Mutating a minibinder against a glycine--tRNA ligase beta subunit

The starting design is a 63-residue helical minibinder that lays its second and third helices against the beta subunit of glycine--tRNA ligase from Caulobacteraceae.

Target sequence, possibly a single domain: MPQLLLELLSEEIPARMQQQAGRDLERLMLDRLAEQGLLPEATKAFAGPRRLTFVAEGLPVAQADRSEERKGPRASAPEQALQGFLRSTGLTREQLTERDGVFFATLHRPGRPTAEIVAEIVPAVVRAFPWPKSMRSGAGSLRWVRPLRRILCTFDGEVAPFEIDGLASGDMTEGHRFQGSRGVPVRTPDF

Starting binder: SRRARRALRELERFMERVARDREERLYRLIRRIIERYMERYGVPDEDFIRRLARLARRYAERR

Folding the sequences together gives this model.
């Protein structure tokens, strides 16, 4: 099942706020994914001094398709009513069904890809993120300056493309998260 | 359908357990997820309920 990986690198997060920020990120992301019908099998979040990480395991690759039934005219209705209904639904007469003397249309709405939805969700979560104000008195420069330095966002191994205030998402890996079997990669810090 | 009625009963039993555990944030989250799903797709199927139950257990284990 595909994985969503989100990592937000930013200015220093006070140590006392890190756990709550991780929980807030996880809650907001899950909430927004669920609103779109995308329920993961598991989530987790991590917080460090300059980053928040959200992982969703086992997300669907797309929303489930929807079917919508729309009631049409009676079979005995004037032909103009039927033609109007066909125009409004984009269907042909043979695609309609009839029950109790009434035509019905079944409209199929394909689900949107998860990566597209993620690209909409992440900016919304970042913009709505509930940073406490009491710990930032006199430090307004960190709040009004872009707090994010880098955004990693991948779904099923590919970048979910979006921008937040001109900062594009990418697939840059943090070496402290991975150590290869042939030898531990020597990582140069990105900042 | 019979499958849908069974799914609704499973969902009701699950929600009663969540309510008894007094995890108010978890209950509100689960209820919101169910409401959003039902607005889009109608009665949840067994797969959705299983995924939701697994997710809820993981959250409960972290309290």
């Amino acid at each position: 099942m595909p994985q969503l990986l989100l990592e937000l690198l930013s200015e220093e997060i006070p140590a006392r706020m890190q756990q709550q920020a991780g929980r807030d990120l996880e809650r907001l992301m899950l909430d927004r994914l669920a609103e779109q019908g995308l329920l993961p099998e598991a989530t987790k979040a991590f917080a460090g001094p300059r980053r928040l990480t959200f992982v969703a395991e086992g997300l669907p690759v797309a929303q489930a398709d929807r079917s919508e039934e729309r009631k049409g005219p009676r079979a005995s209705a004037p032909e103009q009513a039927l033609q109007g209904f066909l125009r409004s639904t984009g269907l042909t007469r043979e695609q309609l069904t009839e029950r109790d003397g009434v035509f019905f249309a079944t409209l199929h709405r394909p689900g949107r890809p998860t990566a597209e939805i993620v690209a909409e969700i992440v900016p919304a979560v970042v913009r709505a993120f509930p940073w406490p104000k009491s710990m930032r008195s006199g430090a307004g420069s960190l709040r009004w300056v872009r707090p994010l330095r880098r955004i990693l966002c991948t779904f099923d191994g590919e970048v979910a493309p979006f921008e937040i205030d001109g900062l594009a998402s990418g697939d840059m890996t943090e070496g402290h998260r991975f150590q290869g079997s042939r030898g531990v990669p020597v990582r140069t810090p990105d900042f | 359908s019979r499958r849908a009625r069974r799914a609704l009963r499973e969902l009701e039993r699950f929600m009663e357990r969540v309510a008894r555990d007094r995890e108010e944030r978890l209950y509100r989250l689960i209820r919101r997820i169910i409401e959003r799903y039902m607005e889009r797709y109608g009665v949840p199927d067994e797969d959705f309920i299983r995924r939701l139950a697994r997710l809820a257990r993981r959250y409960a284990e972290r309290r």

On binder helix 2, R32 and R36 form salt bridges with target D31 and E35, while I33 rests against target A34 and L39. From helix 3, F48 and L52 also cover target L39, R51 hydrogen bonds to the backbone of target L39 and G58, and R51 and R54 pair with target E41. All structures and binding effects here are computed, and none has been checked at the bench. Each mutant is built on the incumbent, the best design so far, and compared with it.

The first mutant combines L to G at position 29 with F to E at position 48, and computed binding drops sharply. Binder L29 only grazes target L30 and D31, while F48 lies on target L39. The mutant has no reliable docked position. Glycine may loosen the helix and glutamate is a poor partner for leucine, but their effects cannot be separated.

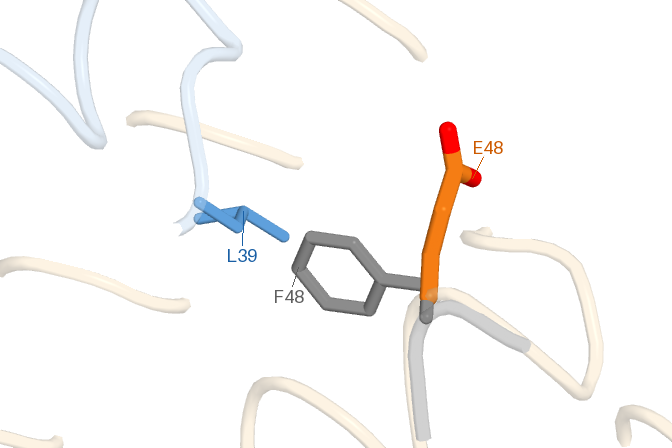
F to E at position 48 beside target L39, with the old side chain gray, the new one orange and target residues blue. Here and below, any dashes link polar atoms that lie close in one sampled model; the text follows the consensus of the predictions, so the two can differ.

With Y to K at position 41, computed binding goes up. The tyrosine lies against target A64 and R66 and hydrogen bonds to the A64 backbone. Lysine leans on target Q36 instead, and binder R36 and R40 gain packing against target D31 and E35, respectively. Helix 2 may settle closer to these acids without the ring. This mutant becomes the incumbent.

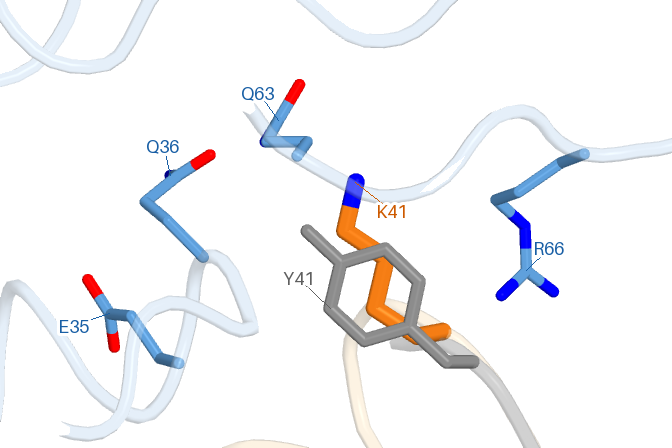
Y to K at position 41 near target E35, Q36, Q63 and R66, with the old binder overlaid on the new pose.

Pairing R to K at position 36 with D to Y at position 45 gives what is expected to be a much weaker binder. Binder R36 packs along target D31 and E35 and pairs with E35, while D45, in a loop, has no lasting target contact. The mutant cannot be placed with confidence. Keeping the charge at 36 does not suffice here, though the loop mutation could be responsible.

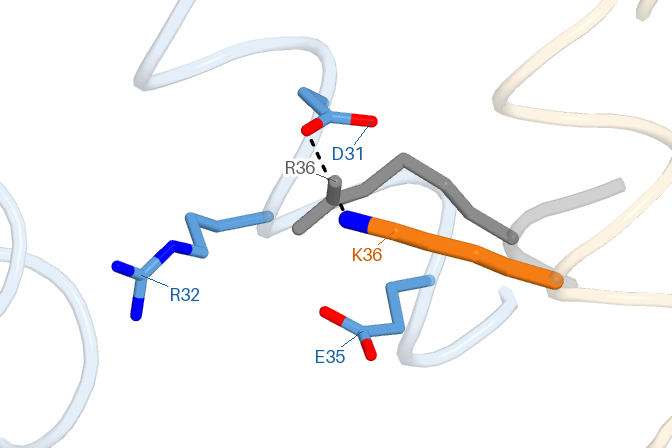
R to K at position 36, with target D31, R32 and E35.

Next come R to Y at position 36 and K to T at position 41, and computed binding falls steeply. No dependable complex emerges. Tyrosine cannot make the salt bridge to target E35, and threonine may be too short to reach target Q36 as lysine does. Either could explain the loss.

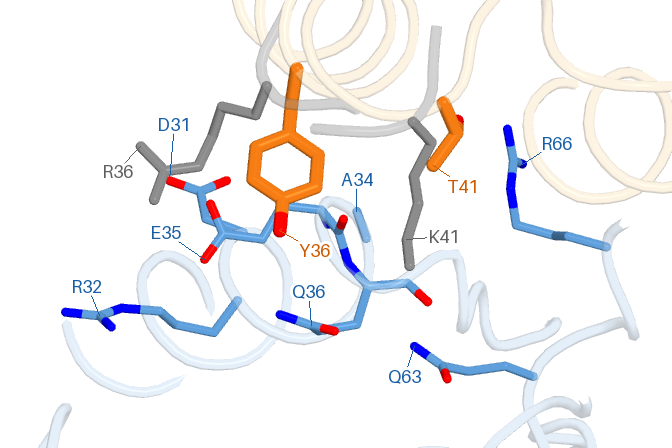
R to Y at position 36 and K to T at position 41, overlaid on the earlier pose near target D31, E35 and Q36.

R to A at position 36, on its own, also sends computed binding far down. Alanine has neither the charge to pair with target E35 nor the length to lie along target D31, and the docking becomes uncertain. The arginine seems valuable even though it sits near the like charge of target R32.

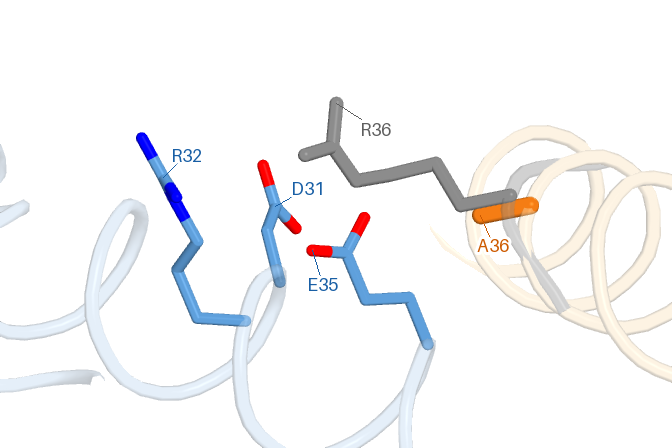
R to A at position 36, overlaid on the earlier pose with target D31, R32 and E35.

A mutant with R to N at position 32 and R to M at position 36 is expected to bind far more weakly. Binder R32 lies against target R27 and D31 and pairs with D31, so these mutations together strip away the charges that meet target D31 and E35. No convincing pose remains, and the loss cannot be assigned to either mutation.

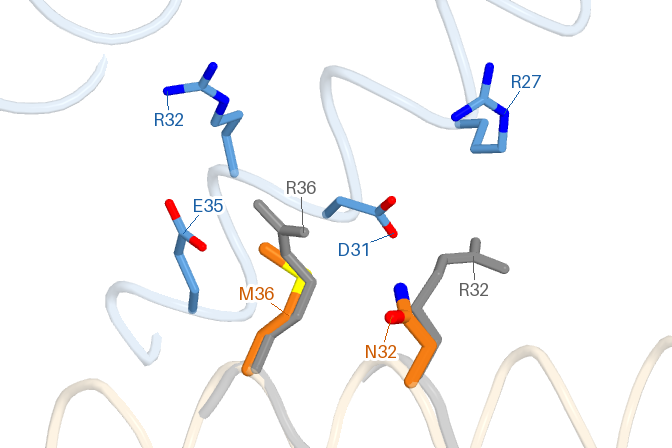
R to N at position 32 and R to M at position 36, overlaid on the earlier pose with target R27, D31, R32 and E35.

For R to N at position 40, computed binding is much lower. The incumbent's arginine rests on target E35, and the mutant has no well-defined placement. Asparagine is short, neutral and less suited to a helix, any of which could hurt next to this glutamate.

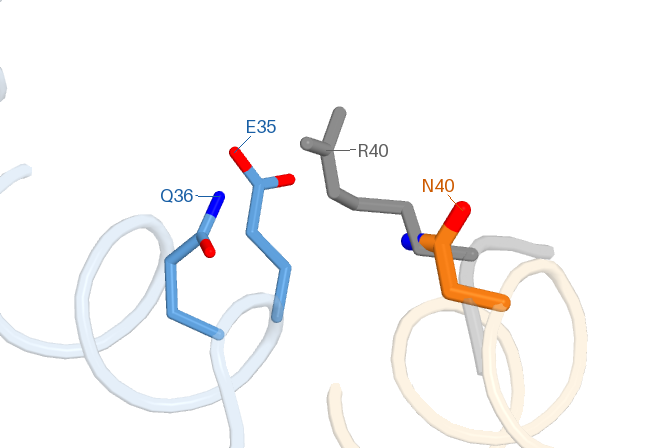
R to N at position 40, overlaid on the earlier pose with target E35 and Q36.

Y to R at position 37 is expected to make a far weaker binder. The tyrosine sits on target G37, and with arginine the model finds no trustworthy arrangement. Glycine leaves the backbone exposed, and a flat ring probably covers it better than a flexible, charged chain does.

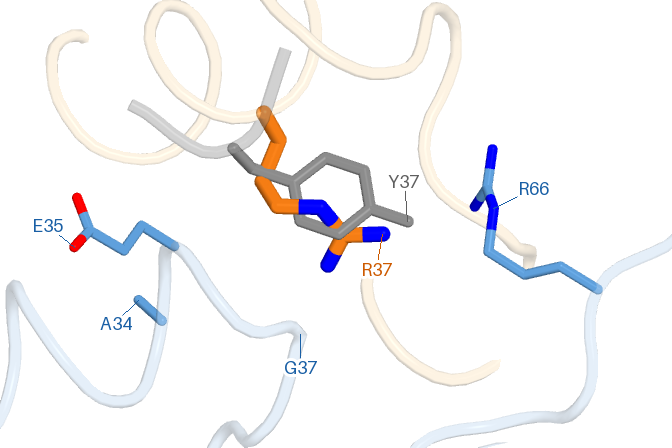
Y to R at position 37, overlaid on the earlier pose with target A34, E35, G37 and R66.

After R to Q at position 36, computed binding goes down by a large margin. Glutamine can hydrogen bond but cannot replace the salt bridge to target E35, and the pose is again unresolved. Together with the alanine result, this suggests that the position needs charge and reach beyond what a neutral polar group offers.

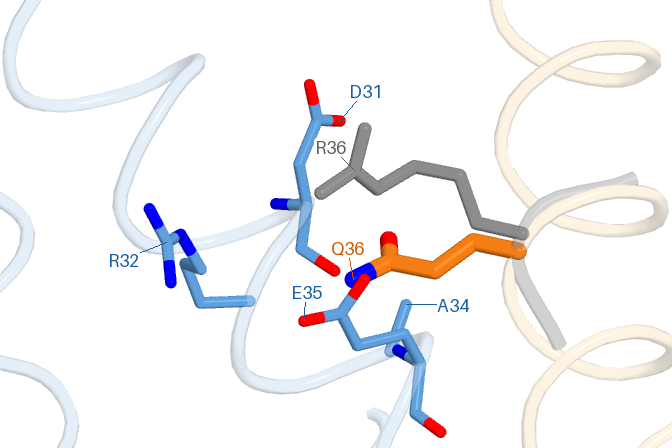
R to Q at position 36, overlaid on the earlier pose with target D31, R32, A34 and E35.

Changing R to L at position 32 lowers computed binding greatly. Arginine packs against target R27 and D31 and pairs with the aspartate, whereas the leucine mutant does not dock reliably. Hydrophobic bulk appears to be no substitute for that charge pair.

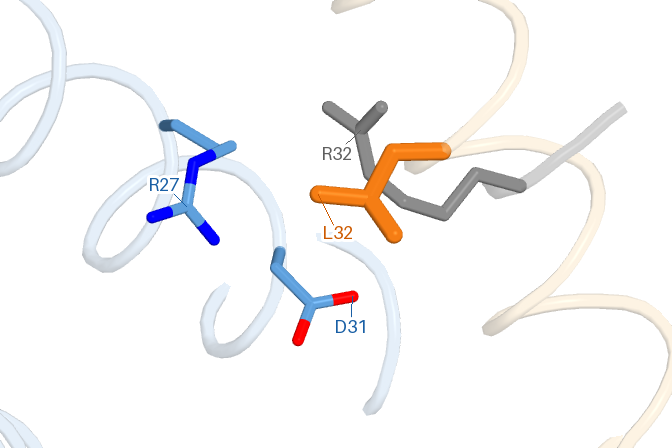
R to L at position 32, with target R27 and D31.

I to L at position 33 is expected to give a stronger binder. Both side chains touch target L30 and A34, and the only new proximity is an unfavorable-looking one between binder E39 and target E35, so the contacts do not explain the gain. Leucine branches farther from the backbone and may fit the patch or the helix better. The incumbent now carries L33 and K41.

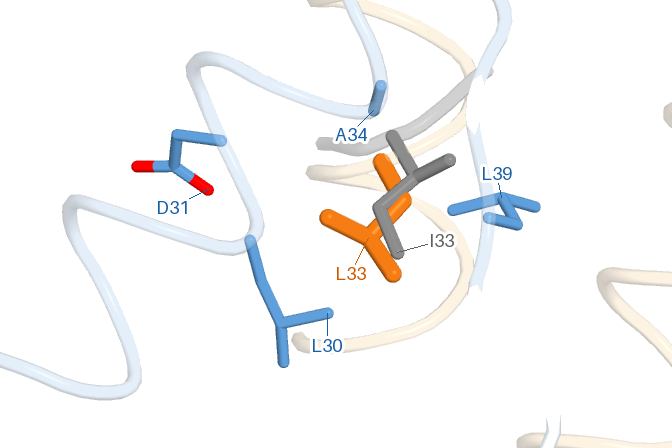
I to L at position 33, with target L30, D31, A34 and L39.

With Y to R at position 59, computed binding is essentially unchanged. The tyrosine has no consistent target contact in the incumbent, while arginine forms a salt bridge with target E26 and a hydrogen bond to target T43. Meanwhile, binder R32 stops packing on target D31, which may offset the additions. The incumbent stays.

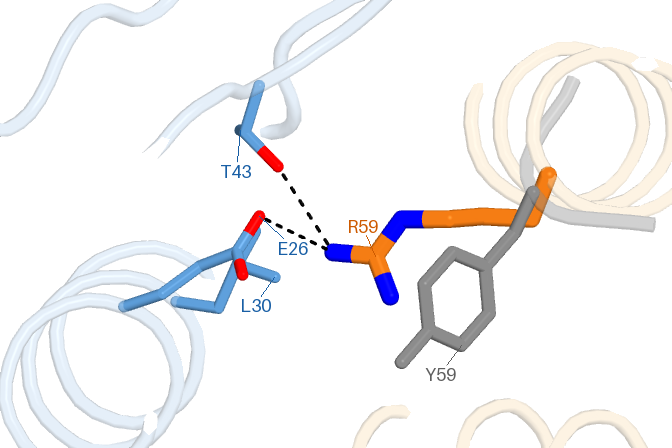
Y to R at position 59, with target E26, L30 and T43.

When A to L at position 53 accompanies Y to R at position 59, computed binding rises. Binder R59 again reaches target E26 and T43, and neither residue at 53 touches the target steadily. Since R59 alone makes little difference, L53 appears to supply the gain, at least in this pairing. It may steady the binder's own fold, though the contacts cannot show that. Both mutations join the incumbent.

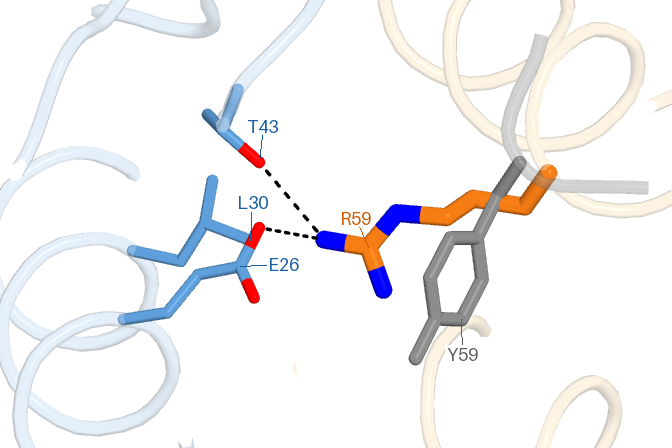
Y to R at position 59 in the double mutant, with target E26, L30 and T43.

The reversal, L to I at position 33, is expected to be a weaker binder. Leucine packs on target L30 and A34, but isoleucine now meets target L39 instead. Binder F48 loses touch with target A34, and binder R32 comes near the like charge of target R27. The branching of this side chain seems to affect how its neighbors sit.

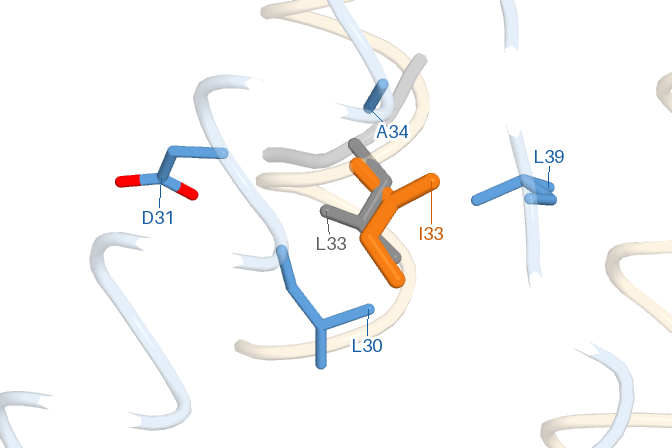
L to I at position 33, with target L30, D31, A34 and L39.

Combining R to H at position 32 with L to V at position 52 cuts computed binding heavily. Histidine still touches target D31 but trades the salt bridge for a hydrogen bond, and binder R36 loses the salt bridge it has by now formed with D31. Valine remains on target L39, while binder L33 and F48 pick up target L39 and G37, respectively. Lost charge pairing is a plausible cause, although the smaller valine may contribute.

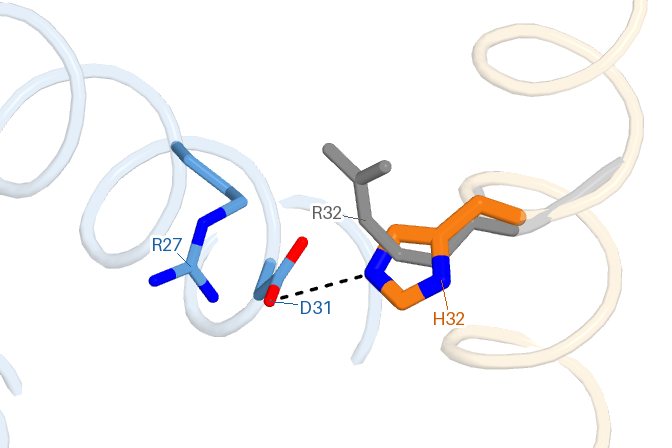
R to H at position 32, with target R27 and D31.

R to Q at position 40 together with R to K at position 51 is expected to weaken binding severely. In the incumbent, R40 forms a salt bridge with target E35, while R51 hydrogen bonds to the backbone of target L39 and G58 and lies against target L39 and P60. The mutant's placement is unreliable. Glutamine gives up the charge, and lysine lacks arginine's broad hydrogen-bonding head, so both are suspects.

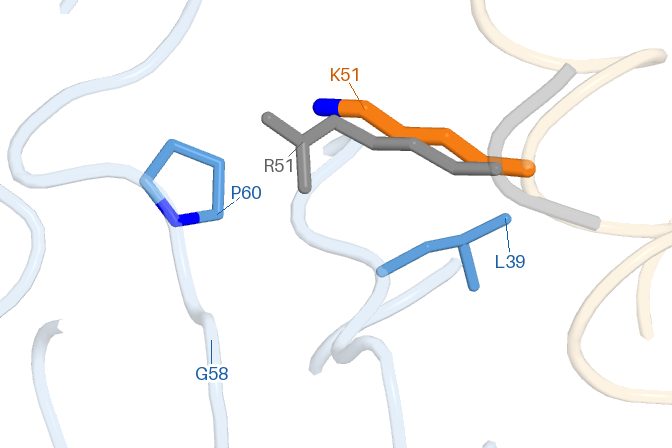
R to K at position 51, with target L39, G58 and P60.

With R to S at position 54, computed binding plunges. The arginine only brushes target E41 in the incumbent, yet the serine mutant has no credible pose. So faint a contact does not account for the drop; longer-range attraction or helix stability may be involved.

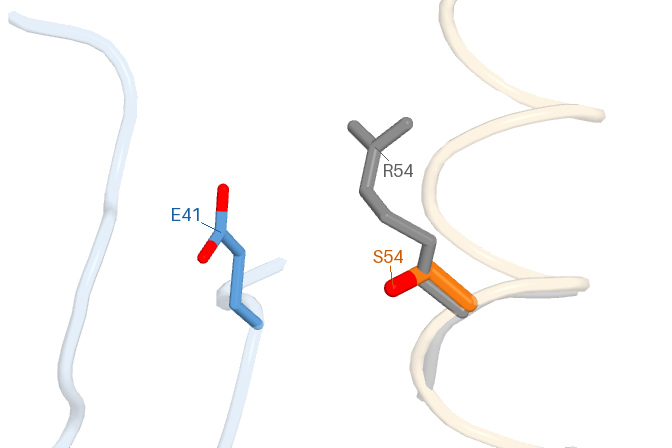
R to S at position 54, overlaid on the earlier pose with target E41.

L to A at position 33 is expected to yield a much weaker binder. Leucine fills the space against target L30 and A34, and with alanine the binder finds no clear seat. A methyl group is probably too small to cover this nonpolar patch.

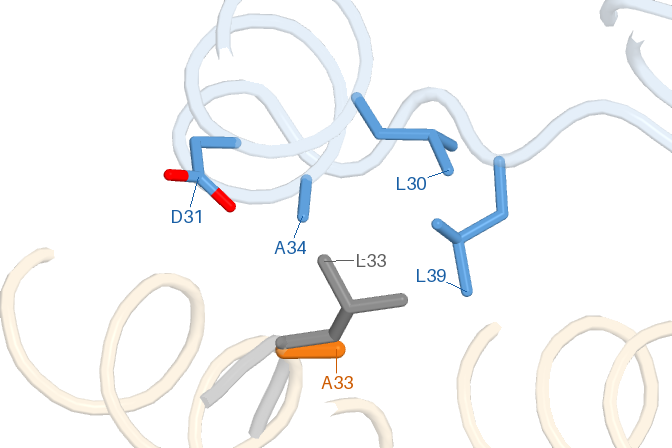
L to A at position 33, overlaid on the earlier pose with target L30, D31, A34 and L39.

The best design overall carries I to L at position 33, Y to K at position 41, A to L at position 53 and Y to R at position 59. It is expected to be a much stronger binder than the start, and its interface is modeled with confidence.

Final binder: SRRARRALRELERFMERVARDREERLYRLIRRLIERYMERKGVPDEDFIRRLLRLARRRAERR

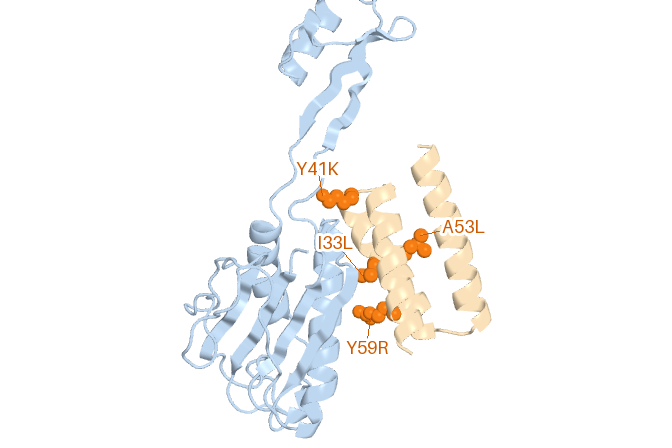
The whole final complex, with the target pale blue, the binder pale orange and side chains that differ from the start as orange spheres.

For this target, the predictions favor arginines at binder positions 32, 36 and 40, facing target D31 and E35, alongside a nonpolar patch. In that patch, binder position 33 prefers leucine over isoleucine or alanine against target L30 and A34, and binder Y37 covers target G37. Binder F48 and L52 lie on target L39, and binder R51 holds the nearby backbone, though these are only mutated in combinations.

At the edges, the predictions favor lysine over tyrosine at binder position 41, beside target Q36, and keeping R54. Binder R59 reaches target E26 and T43 but shows a computed benefit only together with L53. The mutations to avoid are those that neutralize the arginines of helix 2, shrink position 33 or replace the ring at 37 with a charged chain.